# Tuning a helical minibinder against a bacterial synthase

The starting design is a 64-residue minibinder that lays two helices against its target, bacterial 2-C-methyl-D-erythritol 2,4-cyclodiphosphate synthase.

Target sequence: MKKTAATNTQASHGNAAPASGNAVPRVDPLPRIGNGFDVHALAPGLPFFLGGVRIAHSKGCIAHSDGDCLLHALCDAMLGALALGDIGKHFPDTSDEYKGIDSKILLKKTYELIRKAGYIPGNVDCTVYLQAPKISHRIPEMRAVIAGILEMAPDAVSIKATTTERLGFVGREEGIAVQVTVLLWPEG

Starting design: MSNFTEEQKAKLREKAKAITAQAVAISAEVDSMPGGDDDEEKVQLLKLADKIVETLDAIMKILQ

Here is the predicted structure of the unmutated complex.
Amino acid sequence: MKKTAATNTQASHGNAAPASGNAVPRVDPLPRIGNGFDVHALAPGLPFFLGGVRIAHSKGCIAHSDGDCLLHALCDAMLGALALGDIGKHFPDTSDEYKGIDSKILLKKTYELIRKAGYIPGNVDCTVYLQAPKISHRIPEMRAVIAGILEMAPDAVSIKATTTERLGFVGREEGIAVQVTVLLWPEG
Amino acid sequence: MSNFTEEQKAKLREKAKAITAQAVAISAEVDSMPGGDDDEEKVQLLKLADKIVETLDAIMKILQ
């Protein structure tokens, strides 16, 4: 027996272009939360990009892209909010298309996916775990860059930095970790 | 039109790397000085060091 799921109760702007089989729209779509967590190793002689800005430092992130750990974690949070997987699913390291790419481009592409799914960002909360360099002097710019790409007010983007008190791989300056939480609203 | 040999580009890249290293050193030294986020002189120096390395990134891209 074939269901008529596509003809009944289908919400007009409900869910993202899903895997087919999402046949049960209910009430108005709820807001959704996402969480992203990303880690990159730091190596001497590489440029350091974080939050869409270039910061003078003796080490930078090892990555296929420009290594912007904050923007990567943000992409993961946004994709996670819609159960779309992670940044690696959508922008694989095995593709030459993304080699060396500016991660702001990846964030813009992720935003387009969220908008196509019928969602807009509500707020973003980021925590950067980094022993060095200090980044506080650039946080306002990072907030503006992210807010500009996501079409948000800058006060909806919070970025906080902390050391790990010289403990662990972050404290030994071997890597950076970033955690991001995002709230997405149904558009409409 | 190609205006530079690979040998000329290599010499320029080495000079650009040296300038980048000095800007990073300036940033590290300024960062170690007293003062916090409300020290406008410190913040300006750190931002300018960042701008220098960003400009050198653009130079390196041209010299590829």

On binder helix 1, V24 rests on target loop residues A56, H57 and S58, while D31 meets target K134. Binder helix 2 runs from target H137 and R138, on a helix, to target R54, on a strand. Between the binder's helices, D37 hydrogen-bonds to target S136.

All structures and binding effects here come from computation, not experiment. Each round mutates the current lead and is judged against it.

## The edges of the site

Round 1 pairs A49L with D57E, and scoring them suggests far poorer binding. Binder A49 only grazes target A56, while binder D57 forms a salt bridge with target R54. The variant has no reliable modelled placement. Leucine may crowd the interface, or the longer acid may fit badly, but the two effects cannot be separated. The starting design remains the lead.

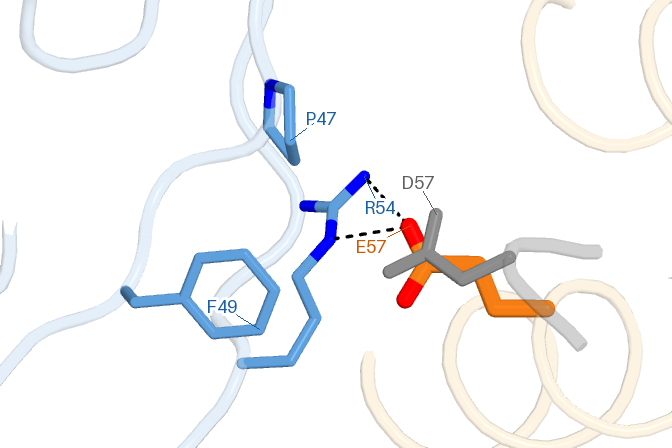
D57E near target P47, F49 and R54, with the old side chain in gray, the new one in orange and target residues in blue. Each close-up shows one of several predicted models, with close polar atoms joined by dashes; the text counts only contacts that most of the models share.

Round 2 tries T20V and D31E. Computed for this pair: essentially unaltered binding. Binder position 20 brushes target R54 either way. E31 keeps the contact with target K134 and adds a hydrogen bond to its backbone, while binder E54 gains a salt bridge with target R138. Extra polar contacts need not pay, since the groups must shed water to make them. Neither mutation is kept.

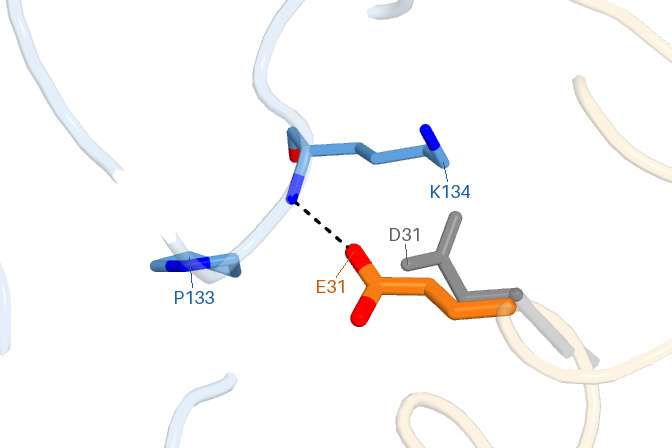
D31E beside target P133 and K134.

## Around target H137 and K134

With V43M and K47I installed in round 3, the design is predicted to be a superior binder. M43 lies against target H137, which valine hardly reaches. I47 keeps lysine's contact with that ring, but offers a nonpolar surface and removes a positive charge near target R138, a plausible benefit. Binder K51 also gains a salt bridge with target E141, though it sits near the like-charged R138. Both mutations enter the lead.

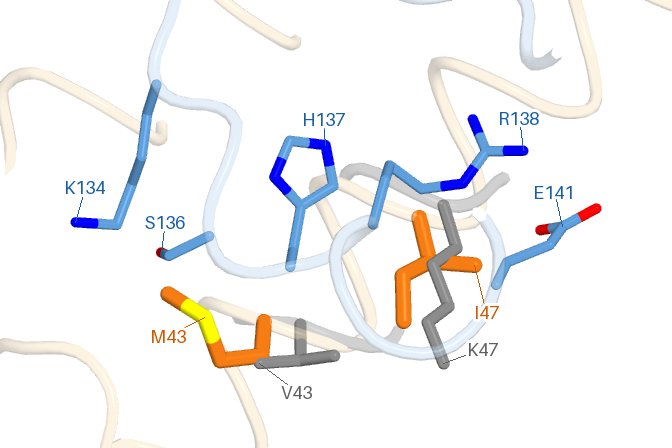
K47I and V43M with target K134, S136, H137, R138 and E141.

Round 4 makes D31H alone, and scoring suggests better binding. Aspartate lies against target K134 only, whereas histidine covers target P133 as well. A flat ring suits proline's nonpolar surface, and the wider contact probably outweighs giving up an acid beside a lysine. H31 is carried forward.

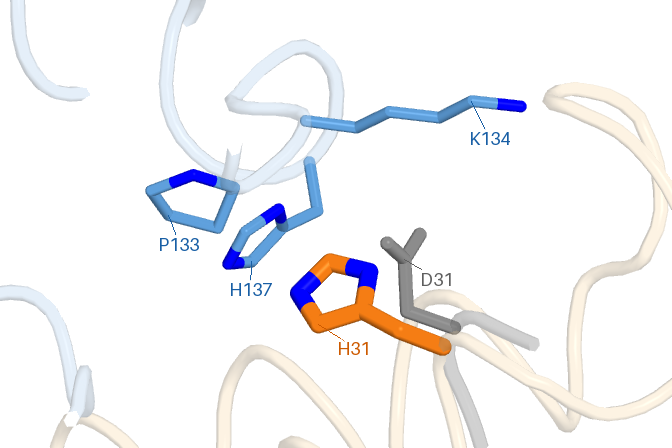
D31H with target P133, K134 and H137.

Round 5 combines H31S and V53Y. Computed for these: much weaker binding. In the lead, H31 covers target P133 and K134, and binder V53 nestles against target R54 and A56. The variant finds no dependable pose. Serine may be too small for one patch, or tyrosine too large for the other. Both are dropped.

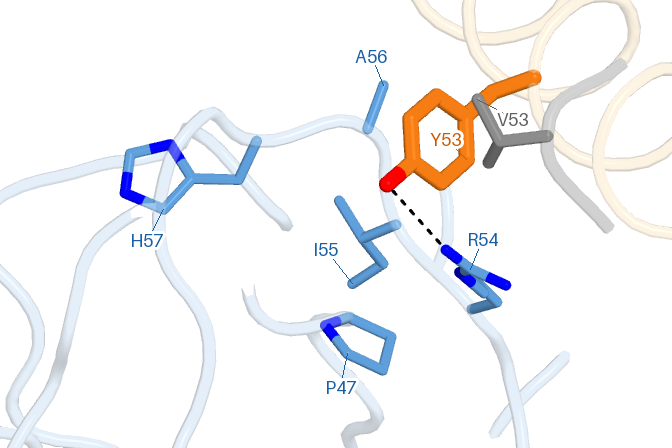
V53Y among target P47, R54, I55, A56 and H57.

With M43V installed in round 6, the design is expected to be a roughly equivalent binder. The restored valine now contacts target H137, as methionine does. Binder D37 trades its hydrogen bond to target S136 for simple contact there and a salt bridge with target K134. Methionine thus seems dispensable, which points to K47I as the likelier source of the round 3 gain. The lead retains M43.

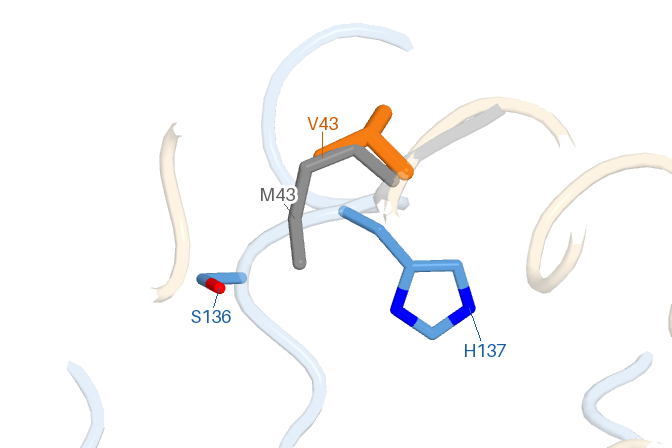
M43V beside target S136 and H137.

Round 7 tests A23I with H31F, and scoring suggests poorer binding. Binder A23 skims target A56, but the larger I23 makes no lasting target contact. F31 holds target K134 and loses P133, so a ring alone does not guarantee histidine's fit. Either mutation could be responsible, and the lead stands.

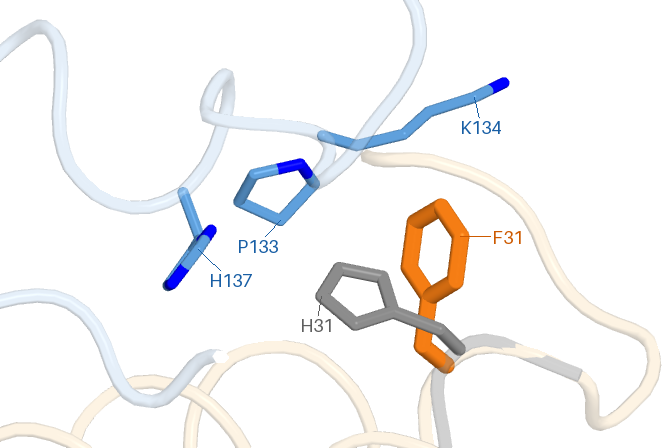
H31F with target P133, K134 and H137.

## The middle of helix 2

Round 8 introduces L46Y and D50A. Computed for the pair: far weaker binding, with no trustworthy pose. In the lead, binder L46 leans on target H137. Binder D50 touches target I55, hydrogen-bonds to target H137 and the backbone of target A56, and forms a salt bridge with target R138. Alanine can make none of those polar bonds, a likely cost, though the bulky tyrosine may also interfere. Neither is kept.

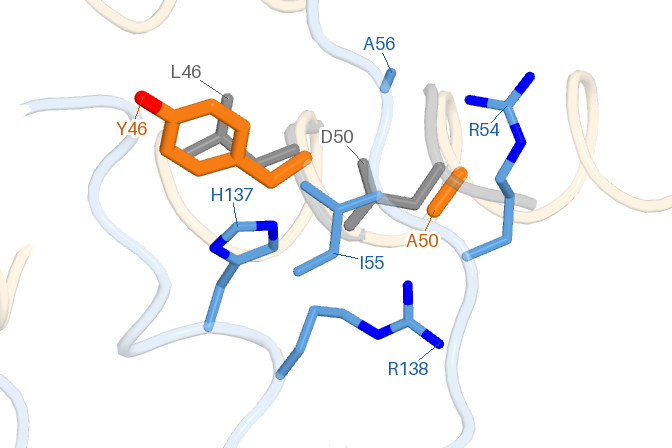
D50A and L46Y laid onto the lead's pose, with target R54, I55, A56, H137 and R138.

With L46F and A49G installed in round 9, the design is predicted to be a markedly inferior binder. F46 still meets target H137, and G49 stays marginally in touch with target A56. Binder D37 and E54 gain salt bridges, but H31 slips off target P133. Phenylalanine may shift the fit, and glycine tends to destabilize helices, although the contacts alone do not explain so large a drop. The lead is unchanged.

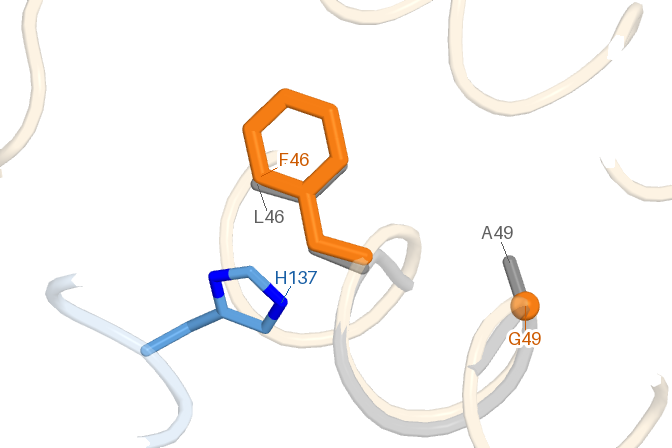
L46F and A49G with target H137.

Round 10 pairs I47V with D57E, and scoring suggests weaker binding. V47 remains on target H137, with one carbon fewer to bury. Binder E57 keeps the salt bridge to target R54, but packs against target F49 instead of R54. Either change might loosen the fit, and both are discarded. Since E57 permits a pose here, it probably does not explain round 1 by itself.

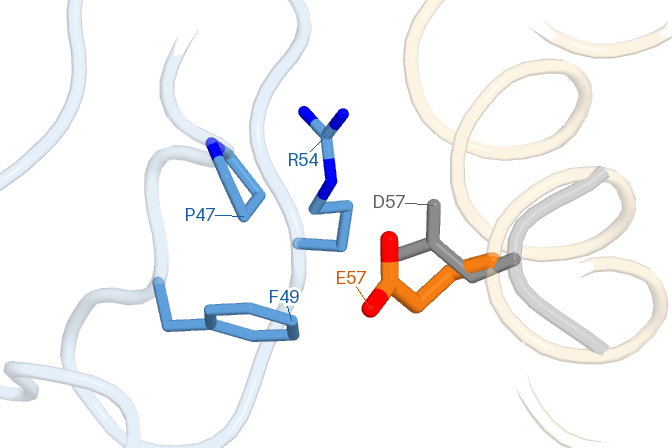
D57E near target P47, F49 and R54.

## Helix 1 and the target's loops

Round 11 makes I19L and I26F. Computed for these: tighter binding. Neither binder position has a persistent target contact before or after, so the interface offers no direct explanation. The mutations may improve the binder's own packing or steady helix 1, as leucine generally favors a helix more than isoleucine does. Both join the lead, and the credit cannot be divided.

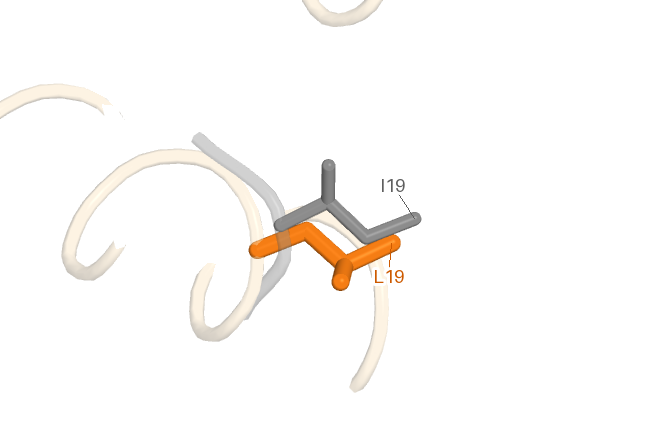
I19L, with no target residue close enough to be drawn.

With V24L and V53F installed in round 12, the design is expected to bind far less well. Binder L24 keeps target H57 and S58 but loses A56. Binder F53 touches target R54 and A56, as valine does, while H31 loses target P133. Larger side chains yield fewer partners here, perhaps because they prop the binder away from the surface. The lead keeps both valines.

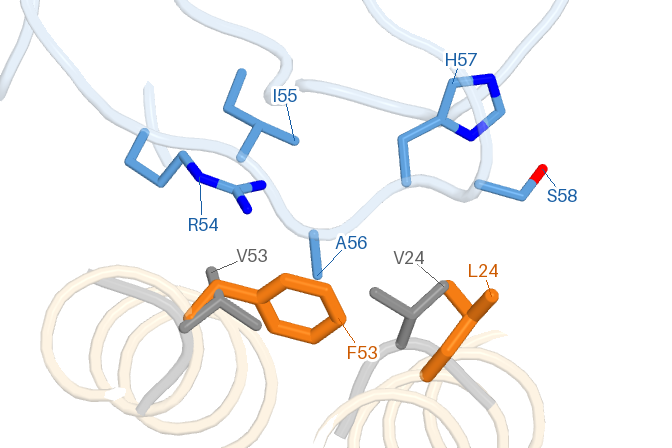
V24L and V53F along target R54, I55, A56, H57 and S58.

Round 13 tries V24Q and H31A, and scoring suggests poorer binding. Binder Q24 retains target A56 and H57 and hydrogen-bonds to the H57 backbone, but gives up target S58. A31 loses target P133 and scarcely reaches K134. The new bond apparently cannot repay the lost packing, so neither mutation is adopted.

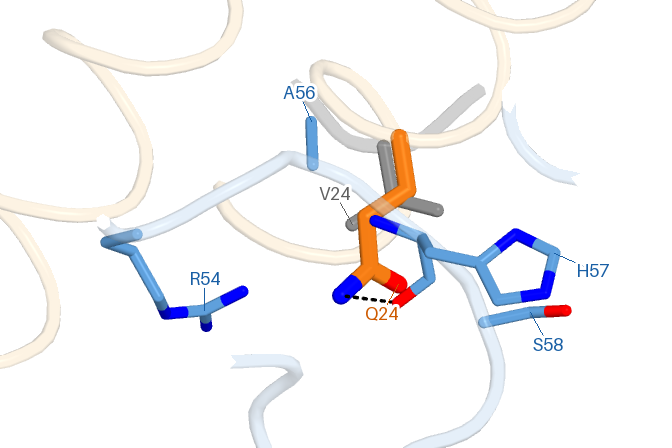
V24Q with target R54, A56, H57 and S58.

## Helix 2 opposite target H137 and R138

Round 14 combines L46Y with D50E. Computed for this variant: much weaker binding, and no credible placement. The lead's D50 now touches target R54 in addition to its earlier partners. Glutamate preserves the charge, but its extra carbon could misalign the bonds to target A56, H137 and R138. Tyrosine again replaces the leucine on target H137, so length at position 50 is not tested alone. Both are rejected.

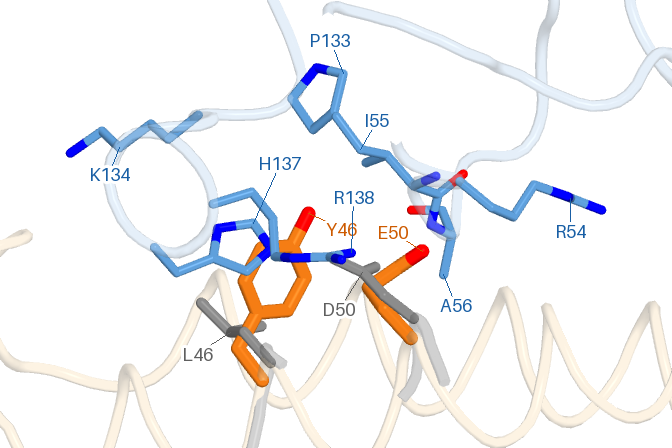
D50E and L46Y laid onto the lead's pose, with target R54, A56, H137 and R138 among the residues drawn.

With L46I and I47L installed in round 15, the design is predicted to be a greatly inferior binder. Both positions still contact target H137, and L47 also reaches target R138. Binder E54, however, comes close to the like-charged target E141. The swap leaves composition identical, so the position of each side chain's branch likely matters for fitting around the histidine. The lead stays.

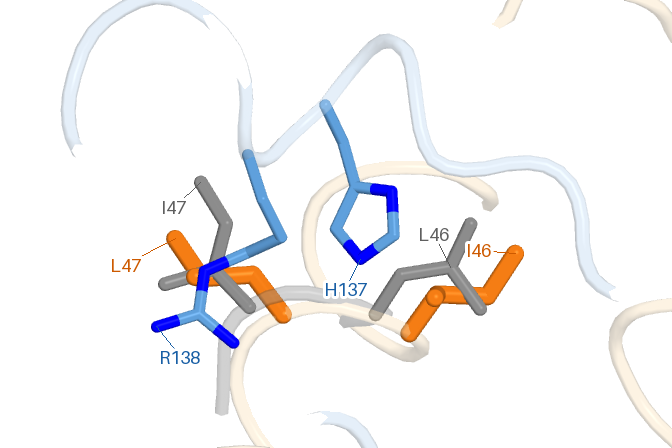
I47L and L46I against target H137 and R138.

Round 16 tests T20W and L46T, and scoring suggests far poorer binding. No convincing pose emerges. Tryptophan adds great bulk where binder T20 just brushes target R54, while threonine puts a shorter, polar side chain where L46 covers target H137. Either could disrupt the fit, and neither is retained.

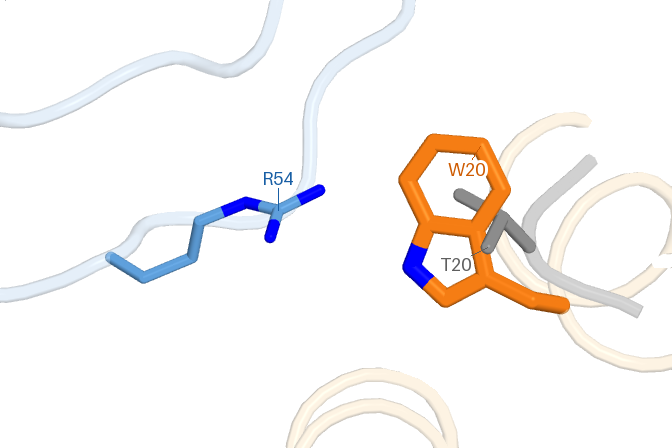
T20W near target R54.

Round 17 makes D50W alone. Computed for it: far weaker binding, again without a reliable pose. Tryptophan cannot form the salt bridge to target R138, and its large ring is unlikely to fit where aspartate bonds to target A56 and H137. This single mutation is the most direct evidence that position 50 matters. D50 stays.

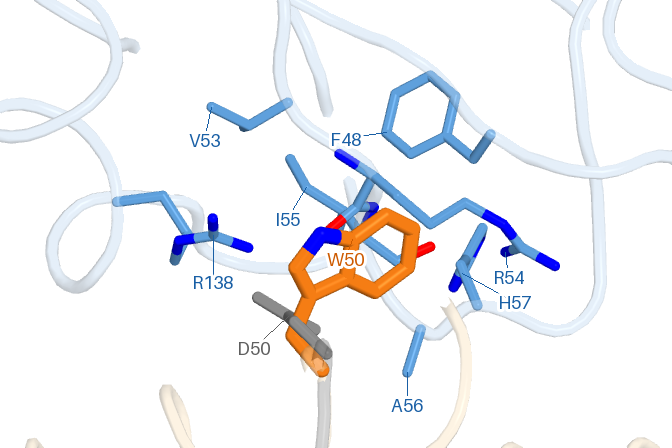
D50W laid onto the lead's pose, among target F48, V53, R54, I55, A56, H57 and R138.

With I47Q and D50Q installed in round 18, the design is expected to be a much poorer binder, and its placement is uncertain. Q47 replaces a nonpolar contact on target H137 with a polar side chain. Q50 can hydrogen-bond, but is longer than aspartate and has no charge to pair with target R138. Both changes plausibly hurt, and both are set aside.

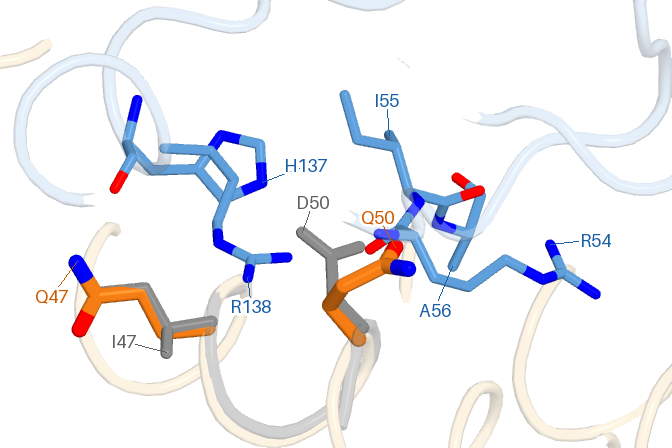
D50Q and I47Q laid onto the lead's pose, with target R54, I55, A56, H137 and R138.

## What the target wants

The best design is the round 11 lead, carrying I19L, I26F, D31H, V43M and K47I. It is predicted to bind far better than the start, through a confidently modelled interface.

Final design: MSNFTEEQKAKLREKAKALTAQAVAFSAEVHSMPGGDDDEEKMQLLILADKIVETLDAIMKILQ

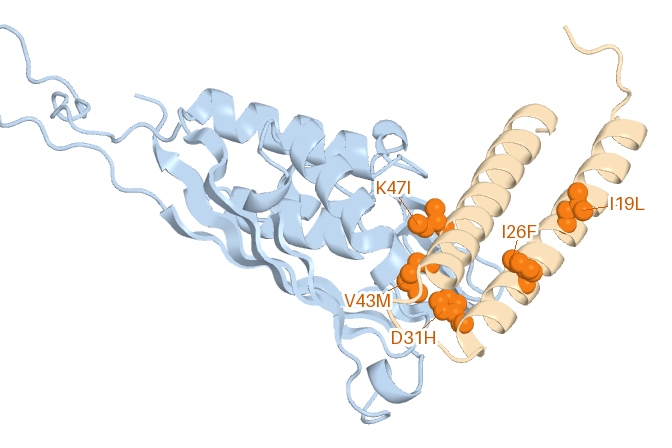
The final complex, with the target in pale blue, the binder in pale orange and side chains that differ from the start as orange spheres.

The predictions favor a short acid at binder position 50, where aspartate links target A56, H137 and R138. Beside it, target H137 is best covered by binder L46 and I47, in that order, with either methionine or valine at 43. Compact valines at binder positions 24 and 53 suit the stretch from target R54 to S58, and histidine at 31 spans target P133 and K134. At the edges, binder D37, K51 and D57 supply polar partners for target S136, E141 and R54. Away from the target, binder L19 and F26 are favored as a pair.

The predictions argue against replacing binder D50 and, on the evidence of paired mutations only, against reshaping L46, putting aromatic rings at 53 or shrinking H31. They also give no reason to trade close packing for an extra hydrogen bond or salt bridge.